# A helical minibinder against a DinB superfamily protein

The most distinctive residue of this site was the phenylalanine that ends the target's sequence, an aromatic ring at the tip of a loop beside a largely helical surface. The target was a DinB superfamily protein from Planctomycetota, and the binder was a 78-residue minibinder. All structures and binding effects described here were predicted by computation, and none is an experimental finding.

Target sequence: MLSSAVAINQFQLAGFQKIAADVPDEVLYKPAAGHQHLPVWVMGHLALTGEMGQQALGGTVAHPDWMPLFAPGSSGEVSTDTGLTKQTMIDAVTGAYAQLQKMALEDATPERLAQPHGIGLFDGSPIQNVGDVITLLLTNHFGFHLAQLSSCRREAGFAPLF

Starting binder sequence: MIDMTSEEVDELIEWFKKFSRKAREEGDKKLDKMVKSGEITEKEARKLMDFLEYLLWEAYAVLQLLRKEAKEAEEAKQ

In silico complex, binder last:
């Protein structure tokens, strides 16, 4: 069930590493024209949601202190005083999704995947259980935020990867 | 269920890369014109370009999955 979502995420995560490496350090804490999300926020949001996906599969959240900074509904303001570097954020996203991929293949029993996700944002939608949420995190959710970073990279003058 | 060879998927991927580059170029031109005319704001234009980029990345990821599945089906016949 989840093997195709993992395959998509493996491709997307490899793309993320190339894209994020090219996002200039000087724009990490600056909003791109026309949207409010900082590149550091986008990367932190990906890392944190990947860890929350791990928690849904029986793991833990490695950065619980990141919740105020990066959780859904957070202000999107991230101060340079946090000291978070581009390399720290790349490592956190990579680690979170590599582990989520592994857990999706090894720890995602039918019983766990069938559990209600408990996320009110999805009430009334087809997204009803843990399996649906993990699928979204590995595919559409990751891809949406990857695209935000890809746009930042294009704005910095890099040719698209494809 | 895909009914394409890996070679056919490779050809589709090459077409998609050309399509993607042109779609980005034409999207940039059109949205810039709309911002300059006041039809949309810069913020609205950026949201639309981010959404285009998202659609392109999603399609590309699916094409890579289709290629992988086609190759696996071919290897299973050996």
């Amino acid at each position: 069930m989840l093997s195709s979502a993992v395959a998509i995420n493996q491709f997307q995560l490899a793309g993320f590493q190339k894209i994020a490496a090219d996002v200039p350090d000087e724009v990490l804490y600056k909003p791109a024209a026309g949207h409010q999300h900082l590149p550091v926020w986008v990367m932190g949001h990906l890392a944190l949601t990947g860890e929350m996906g791990q928690q849904a599969l029986g793991g833990t959240v490695a950065h619980p202190d990141w919740m105020p900074l990066f959780a859904p509904g957070s202000s999107g303001e991230v101060s340079t005083d946090t000291g978070l570097t581009k390399q720290t954020m790349i490592d956190a996203v990579t680690g979170a999704y590599a582990q989520l991929q592994k857990m999706a293949l090894e720890d995602a029993t039918p019983e766990r995947l069938a559990q209600p996700h408990g996320i009110g944002l999805f009430d009334g939608s087809p997204i009803q259980n843990v399996g649906d949420v993990i699928t979204l995190l590995l595919t559409n959710h990751f891809g949406f935020h990857l695209a935000q970073l890809s746009s930042c990279r294009r704005e910095a003058g890099f040719a698209p990867l494809f | 269920m895909i009914d394409m060879t890996s070679e056919e998927v490779d050809e589709l991927i090459e077409w998609f890369k050309k399509f993607s580059r042109k779609a980005r170029e034409e999207g940039d031109k059109k949205l810039d014109k709309m911002v300059k005319s006041g039809e949309i704001t810069e913020k609205e234009a950026r949201k639309l370009m981010d959404f285009l980029e998202y659609l392109l990345w999603e399609a590309y990821a699916v094409l890579q999955l289709l290629r992988k599945e086609a190759k696996e089906a071919e290897e299973a016949k050996q």

In the starting model, both binder helices gathered around that terminal residue, Phe162. From helix 2, the binder's Trp57 lay among the target's Phe11, Gly15, Ile19, Leu146, Leu161 and Phe162 and hydrogen-bonded to its Ser150. The binder's Tyr54 covered the target's Gly143 and Phe144 and hydrogen-bonded to its Asn140. Salt bridges joined the binder's Asp28 and Arg46 to the target's Arg154 and Glu155, respectively. Each variant was made from, and compared with, the best design at that point, called the parent.

## The face of helix 2

Should K68M be adopted, the target was predicted to be held more weakly. The binder's Lys68 had no steady partner, whereas methionine rested against the target's Ala7. Meanwhile, the binder's Trp57 lost contact with the target's Gly15, so a gain at the periphery may have come at a cost to the center. Lysine was retained.

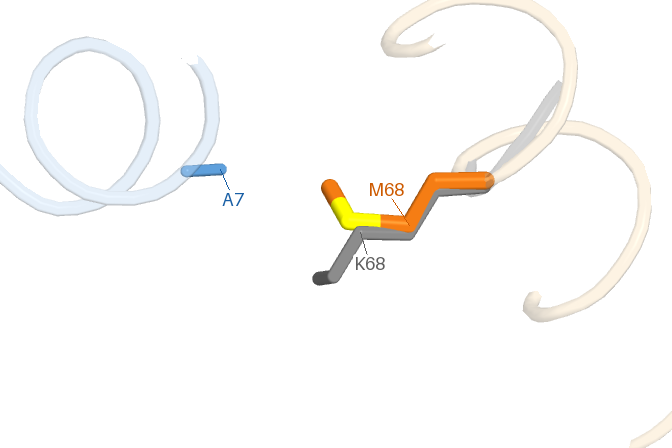
K68M beside the target's Ala7, with the old side chain in gray, the new one in orange and target residues in blue, as in all the close-ups. Here and below, any dashes link polar atoms that lie close in one sampled model; only those that persist from model to model count as bonds in the text.

Applied to the parent, L56N with E58Q strongly disfavored binding in the model. The binder's Leu56 had lain against the target's Phe162, while its Glu58 only grazed the target's Gln12, Thr139, Asn140, Gly143 and Phe144. The variant could not be placed reliably on the target and was discarded. A polar amide is a poor replacement for leucine against an aromatic ring, which made L56N the likelier cause, although it was not tested alone.

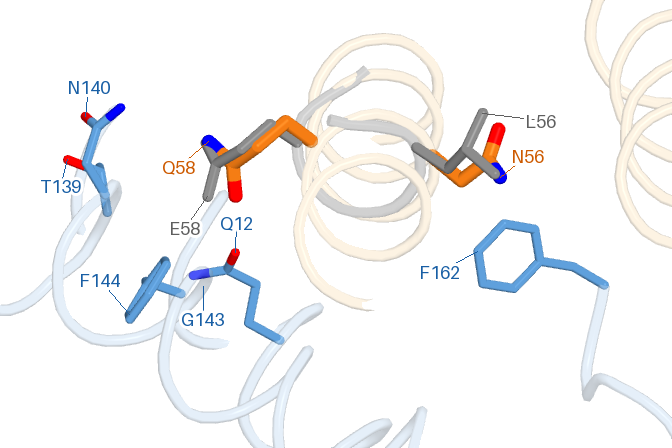
L56N and E58Q, with the target's Phe162, Gln12, Asn140 and neighboring residues.

A61E left the design a much weaker predicted binder, and it was rejected. The binder's Ala61 had sat against the target's Phe11, and with glutamate there no dependable arrangement of the complex emerged. The position probably had too little room for a long side chain whose charge would also need water or a partner.

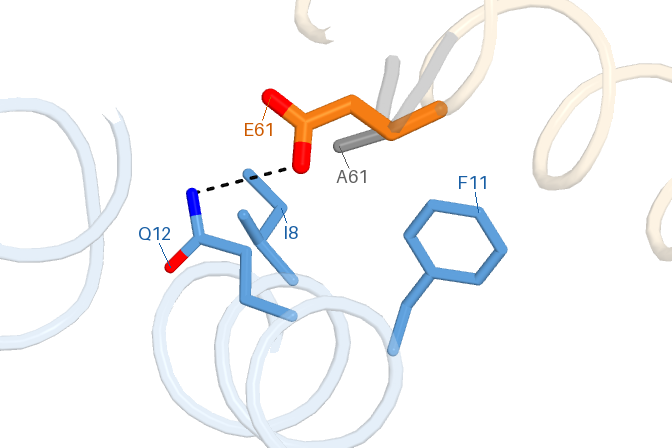
A61E, with the target's Ile8, Phe11 and Gln12.

## Around the two phenylalanines

For the variant combining K17L and E58N, predicted affinity was lower than the parent's. Leucine at binder position 17 settled against the target's Phe162, which lysine had only brushed. Asparagine at position 58 kept faint contact with the target's Gln12 and Asn140 but fell short of glutamate's other neighbors. These contacts did not clearly explain the decline, and neither substitution was kept.

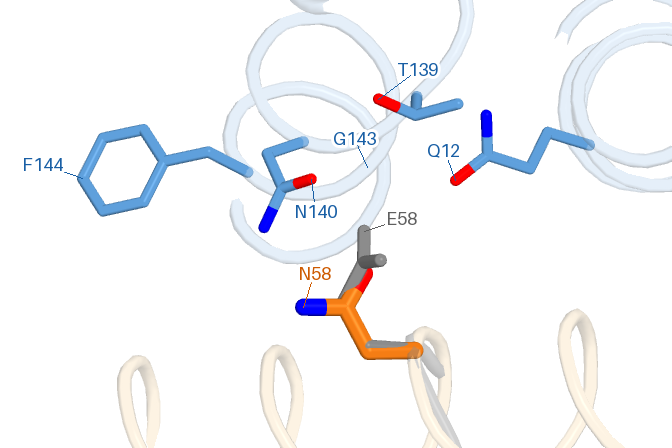
E58N, with the target's Gln12, Thr139, Asn140, Gly143 and Phe144.

Were Y60R and L65Q adopted together, the target was expected to be held far more weakly. The binder's Tyr60 had spanned the target's Phe11 and Phe162, and its Leu65 had met the target's Ile8. The variant had no trustworthy bound structure and was dropped. Both substitutions put polar groups against hydrophobic surface, so either could have been responsible.

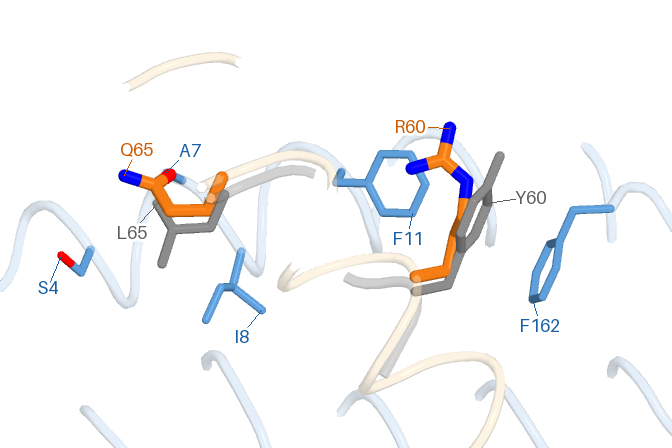
Y60R and L65Q, with the target's Ser4, Ala7, Ile8, Phe11 and Phe162.

Introduced into the parent, E53R greatly disfavored predicted binding. The binder's Glu53 had lain across the target's Ala147 and Ser150, hydrogen-bonding to the serine. The arginine variant could not be positioned with confidence, so glutamate stayed. Losing that hydrogen-bond acceptor and bringing a bulky positive group near the target's Arg154 plausibly both contributed.

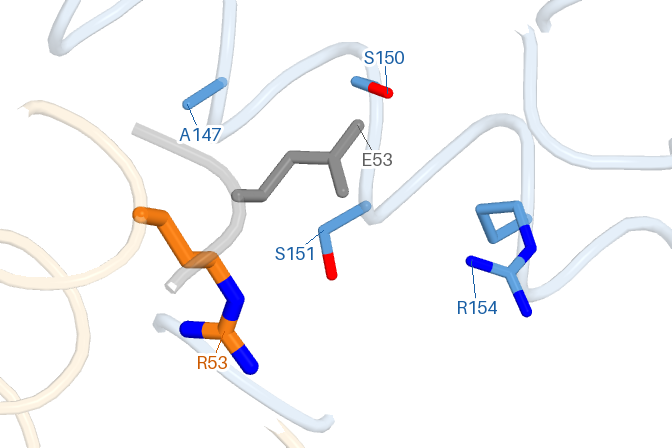
E53R, with the target's Ala147, Ser150, Ser151 and Arg154.

R21N with R24L made the design a far weaker binder in the prediction. The binder's Arg21 had touched the target's Phe162. Its Arg24 had lain against the target's Arg154 and Pro160 and hydrogen-bonded to the backbone of Phe162. Leucine would remove the close approach of two positive charges, but it cannot form that bond. With no reliable complex to inspect, the two effects could not be separated, and the pair was set aside.

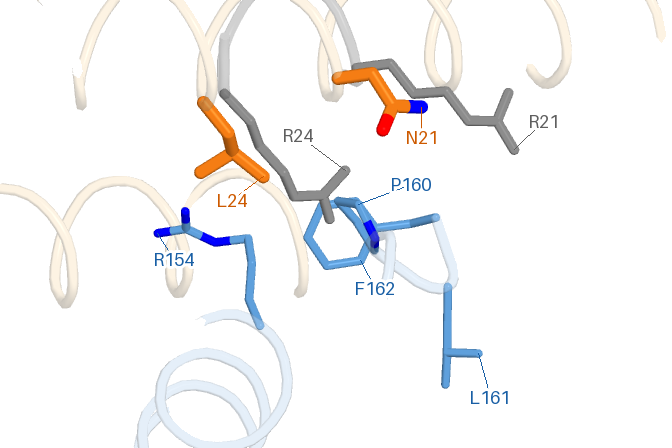
R21N and R24L, with the target's Arg154, Pro160, Leu161 and Phe162.

## Positions near Gln12 and Pro160

For variant E58D, computed affinity was similar to the parent's. The shorter aspartate preserved the negative charge at binder position 58 but only skimmed the target's Asn140. Glutamate's other glancing contacts therefore seemed to be worth little, and the parent was unchanged.

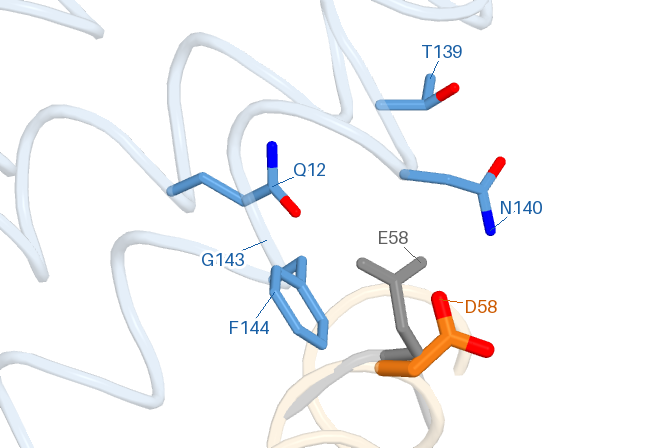
E58D, with the target's Gln12, Thr139, Asn140, Gly143 and Phe144.

With A61S adopted, the target was predicted to be held more tightly. Serine preserved alanine's contact with the target's Phe11 and also reached its Gln12, forming a hydrogen bond. Elsewhere, the binder's Lys17 closed against the target's Phe162. Unlike glutamate, serine was apparently small enough to fit while offering a neutral polar group to the nearby amide. This variant became the parent.

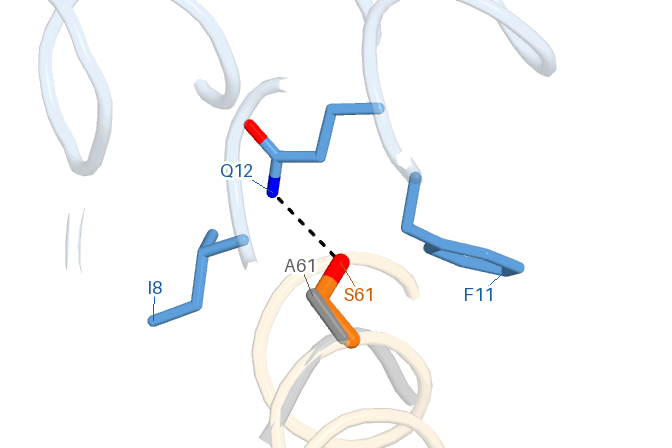
A61S, with the target's Ile8, Phe11 and Gln12.

Applied to the new parent, R21Y was neutral for modelled binding. Tyrosine gave up arginine's contact with the target's Phe162 and only grazed its Pro160, while the binder's Lys43 picked up the target's Gln36. The substitution was not carried forward. It suggested that arginine was dispensable at position 21, and hence that R24L had been the more damaging half of the earlier pair.

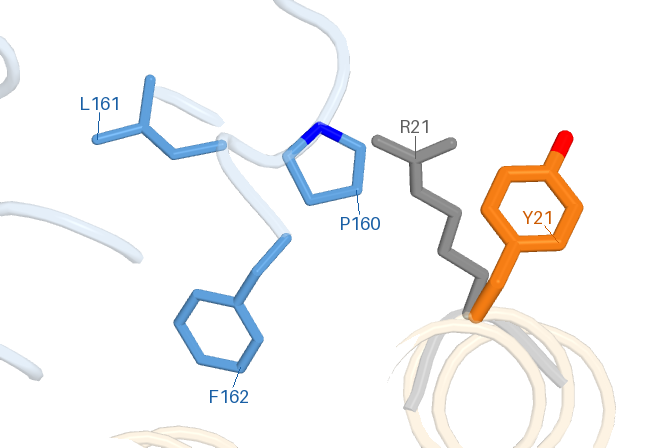
R21Y, with the target's Pro160, Leu161 and Phe162.

## The polar flank beside Ser150 and Arg154

E53L with L65M left the design a much weaker predicted binder. Leucine at binder position 53 could not reproduce glutamate's hydrogen bond to the target's Ser150, whereas methionine at position 65 at least remained hydrophobic opposite the target's Ile8. No credible bound arrangement was obtained, and both were discarded. Taken with E53R, the result pointed to a need for glutamate's acceptor group, though a cost from methionine could not be excluded.

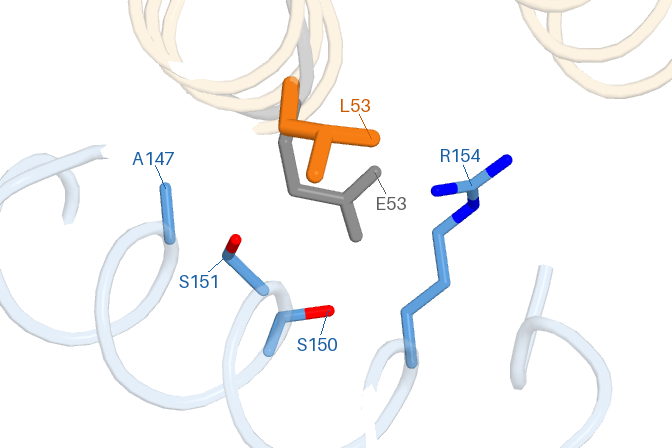
E53L, with the target's Ala147, Ser150, Ser151 and Arg154.

For the variant carrying R24W and R46G, predicted affinity was far below the parent's. Tryptophan at binder position 24 still lay against the target's Arg154 but lost Pro160 and the hydrogen bond to the Phe162 backbone. Glycine at position 46 forfeited the salt bridge to the target's Glu155 and retained only faint contact with its Ala33 and His35.

The binder's Phe16, Ser20 and Arg21 also ceased to pack against the target's Phe162. New contacts, including a hydrogen bond from the binder's Ser20 to the backbone of that residue, evidently did not compensate. Glycine may also have destabilized helix 2. The loss could not be divided between the substitutions, and both arginines were retained.

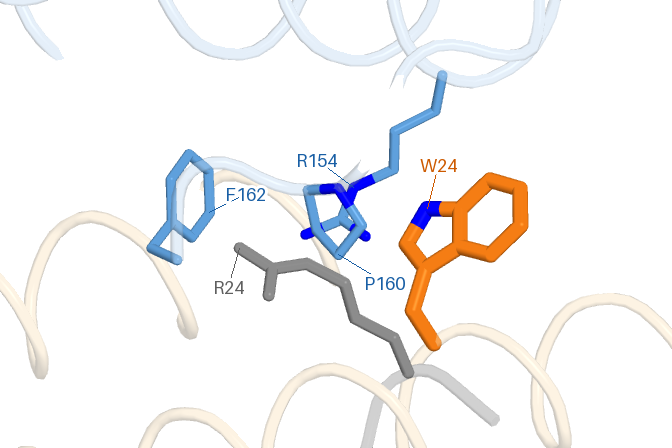
R24W, with the target's Arg154, Pro160 and Phe162.

## The margins of the hydrophobic patch

Should E58S be adopted, the target was expected to be held more weakly. Serine at binder position 58 made no steady contact with the target. The binder's Ser61 also stopped packing against the target's Gln12, although its Asp50 gained the target's Gln148. Since shortening to aspartate had been tolerated, length alone was an unlikely explanation, and the disturbance near Gln12 may have mattered more. Glutamate was kept.

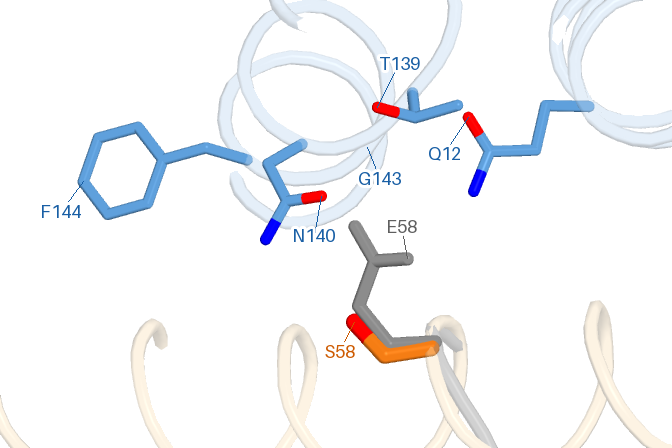
E58S, with the target's Gln12, Thr139, Asn140, Gly143 and Phe144.

Applied to the parent, L65I had little effect on predicted binding. Isoleucine kept leucine's contact with the target's Ile8 and added its Ala7, while the binder's Trp57 lost the target's Phe11. One branched hydrophobic side chain seemed about as suitable as the other, and leucine remained.

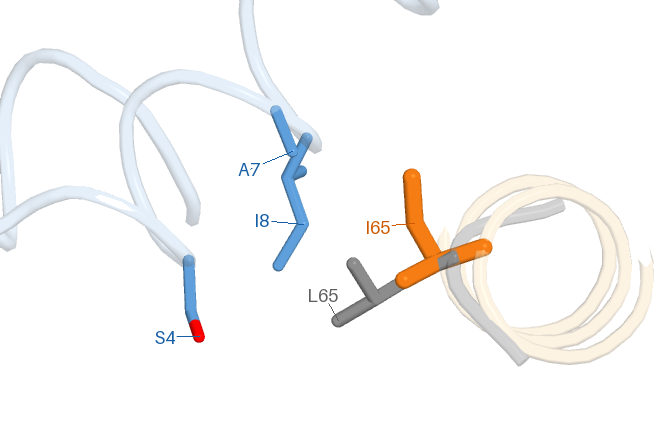
L65I, with the target's Ser4, Ala7 and Ile8.

S20W made the design a far weaker binder in the model and was not kept. The binder's small Ser20 had sat directly against the target's Phe162, and the tryptophan variant yielded no convincing complex. An indole might in principle stack on phenylalanine, but here it probably crowded the space that the target's ring occupied.

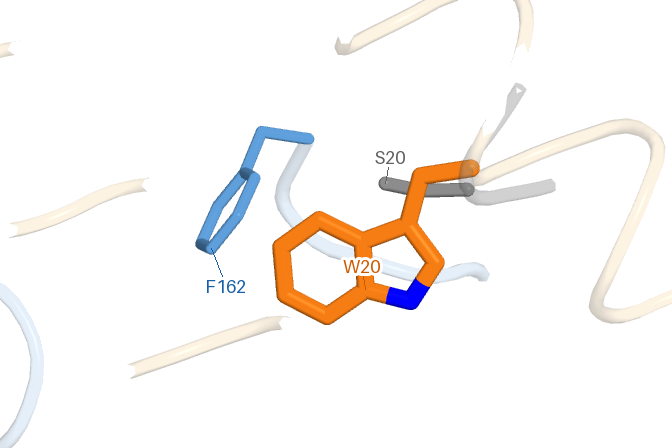
S20W, with the target's Phe162.

For the variant combining E58Q and Y60L, predicted affinity was higher than the parent's. Glutamine at binder position 58 replaced glutamate's glancing contacts with a hydrogen bond to the target's Gln12. Leucine at position 60 still spanned the target's Phe11 and Phe162, showing that those contacts did not require an aromatic ring. The binder's Leu65 gained the target's Ser4, and its Phe16 lost the target's Phe162.

Both substitutions were carried forward, and neither could be credited alone. Glutamine's presence in this variant strengthened the suspicion that L56N had caused the earlier loss, although that parent had lacked Ser61.

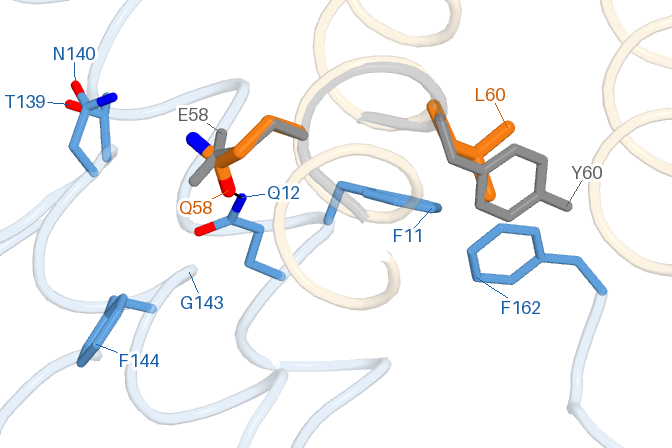
E58Q and Y60L, with the target's Phe11, Gln12, Asn140, Phe162 and neighboring residues.

## The complete interface

The best design overall carried A61S, E58Q and Y60L. It was predicted to bind far better than the starting design, and its interface was modelled with confidence.

Final binder sequence: MIDMTSEEVDELIEWFKKFSRKAREEGDKKLDKMVKSGEITEKEARKLMDFLEYLLWQALSVLQLLRKEAKEAEEAKQ

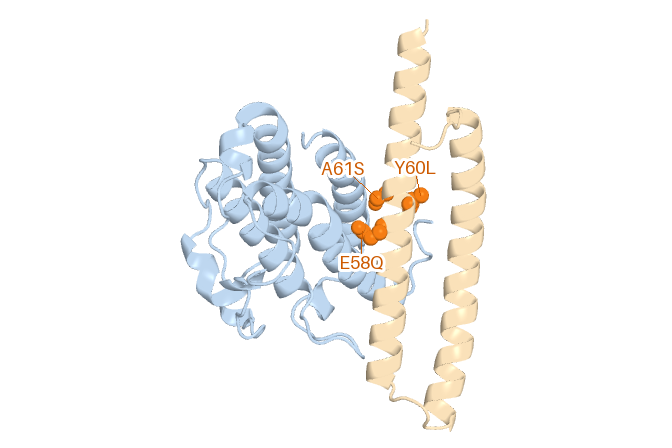
The whole final complex, with the target in pale blue, the binder in pale orange and the side chains that differ from the start as orange spheres.

The predictions favored a hydrophobic center facing the target's Phe11 and Phe162. In the binder this comprised Trp57, leucines at positions 56 and 60, and a small residue at position 20, with leucine or isoleucine at position 65 covering the target's Ile8. The binder's Trp57 and Tyr54 made extensive contacts but were never varied, so their importance was inferred from structure alone.

Around that center, the models favored specific polar partners. A small serine at binder position 61 suited the target's Gln12, as did glutamine at position 58 when accompanied by Leu60. The binder's Glu53 served the target's Ser150, its Arg24 the Phe162 backbone, and its Arg46 the target's Glu155, though the two arginines were changed only in pairs with other substitutions. The untested Asp28 and Asp50 of the binder engaged the target's Arg154 and Ser151.

The predictions argued against bulk at position 20, a long charged side chain at 61, serine at 58, polar replacements at 56, 60 or 65 (each tested only in a pair), and giving up the polar contacts at 24, 46 or 53. Added hydrophobic groups at the periphery, at positions 17, 21 and 68, brought no predicted benefit in the variants tested.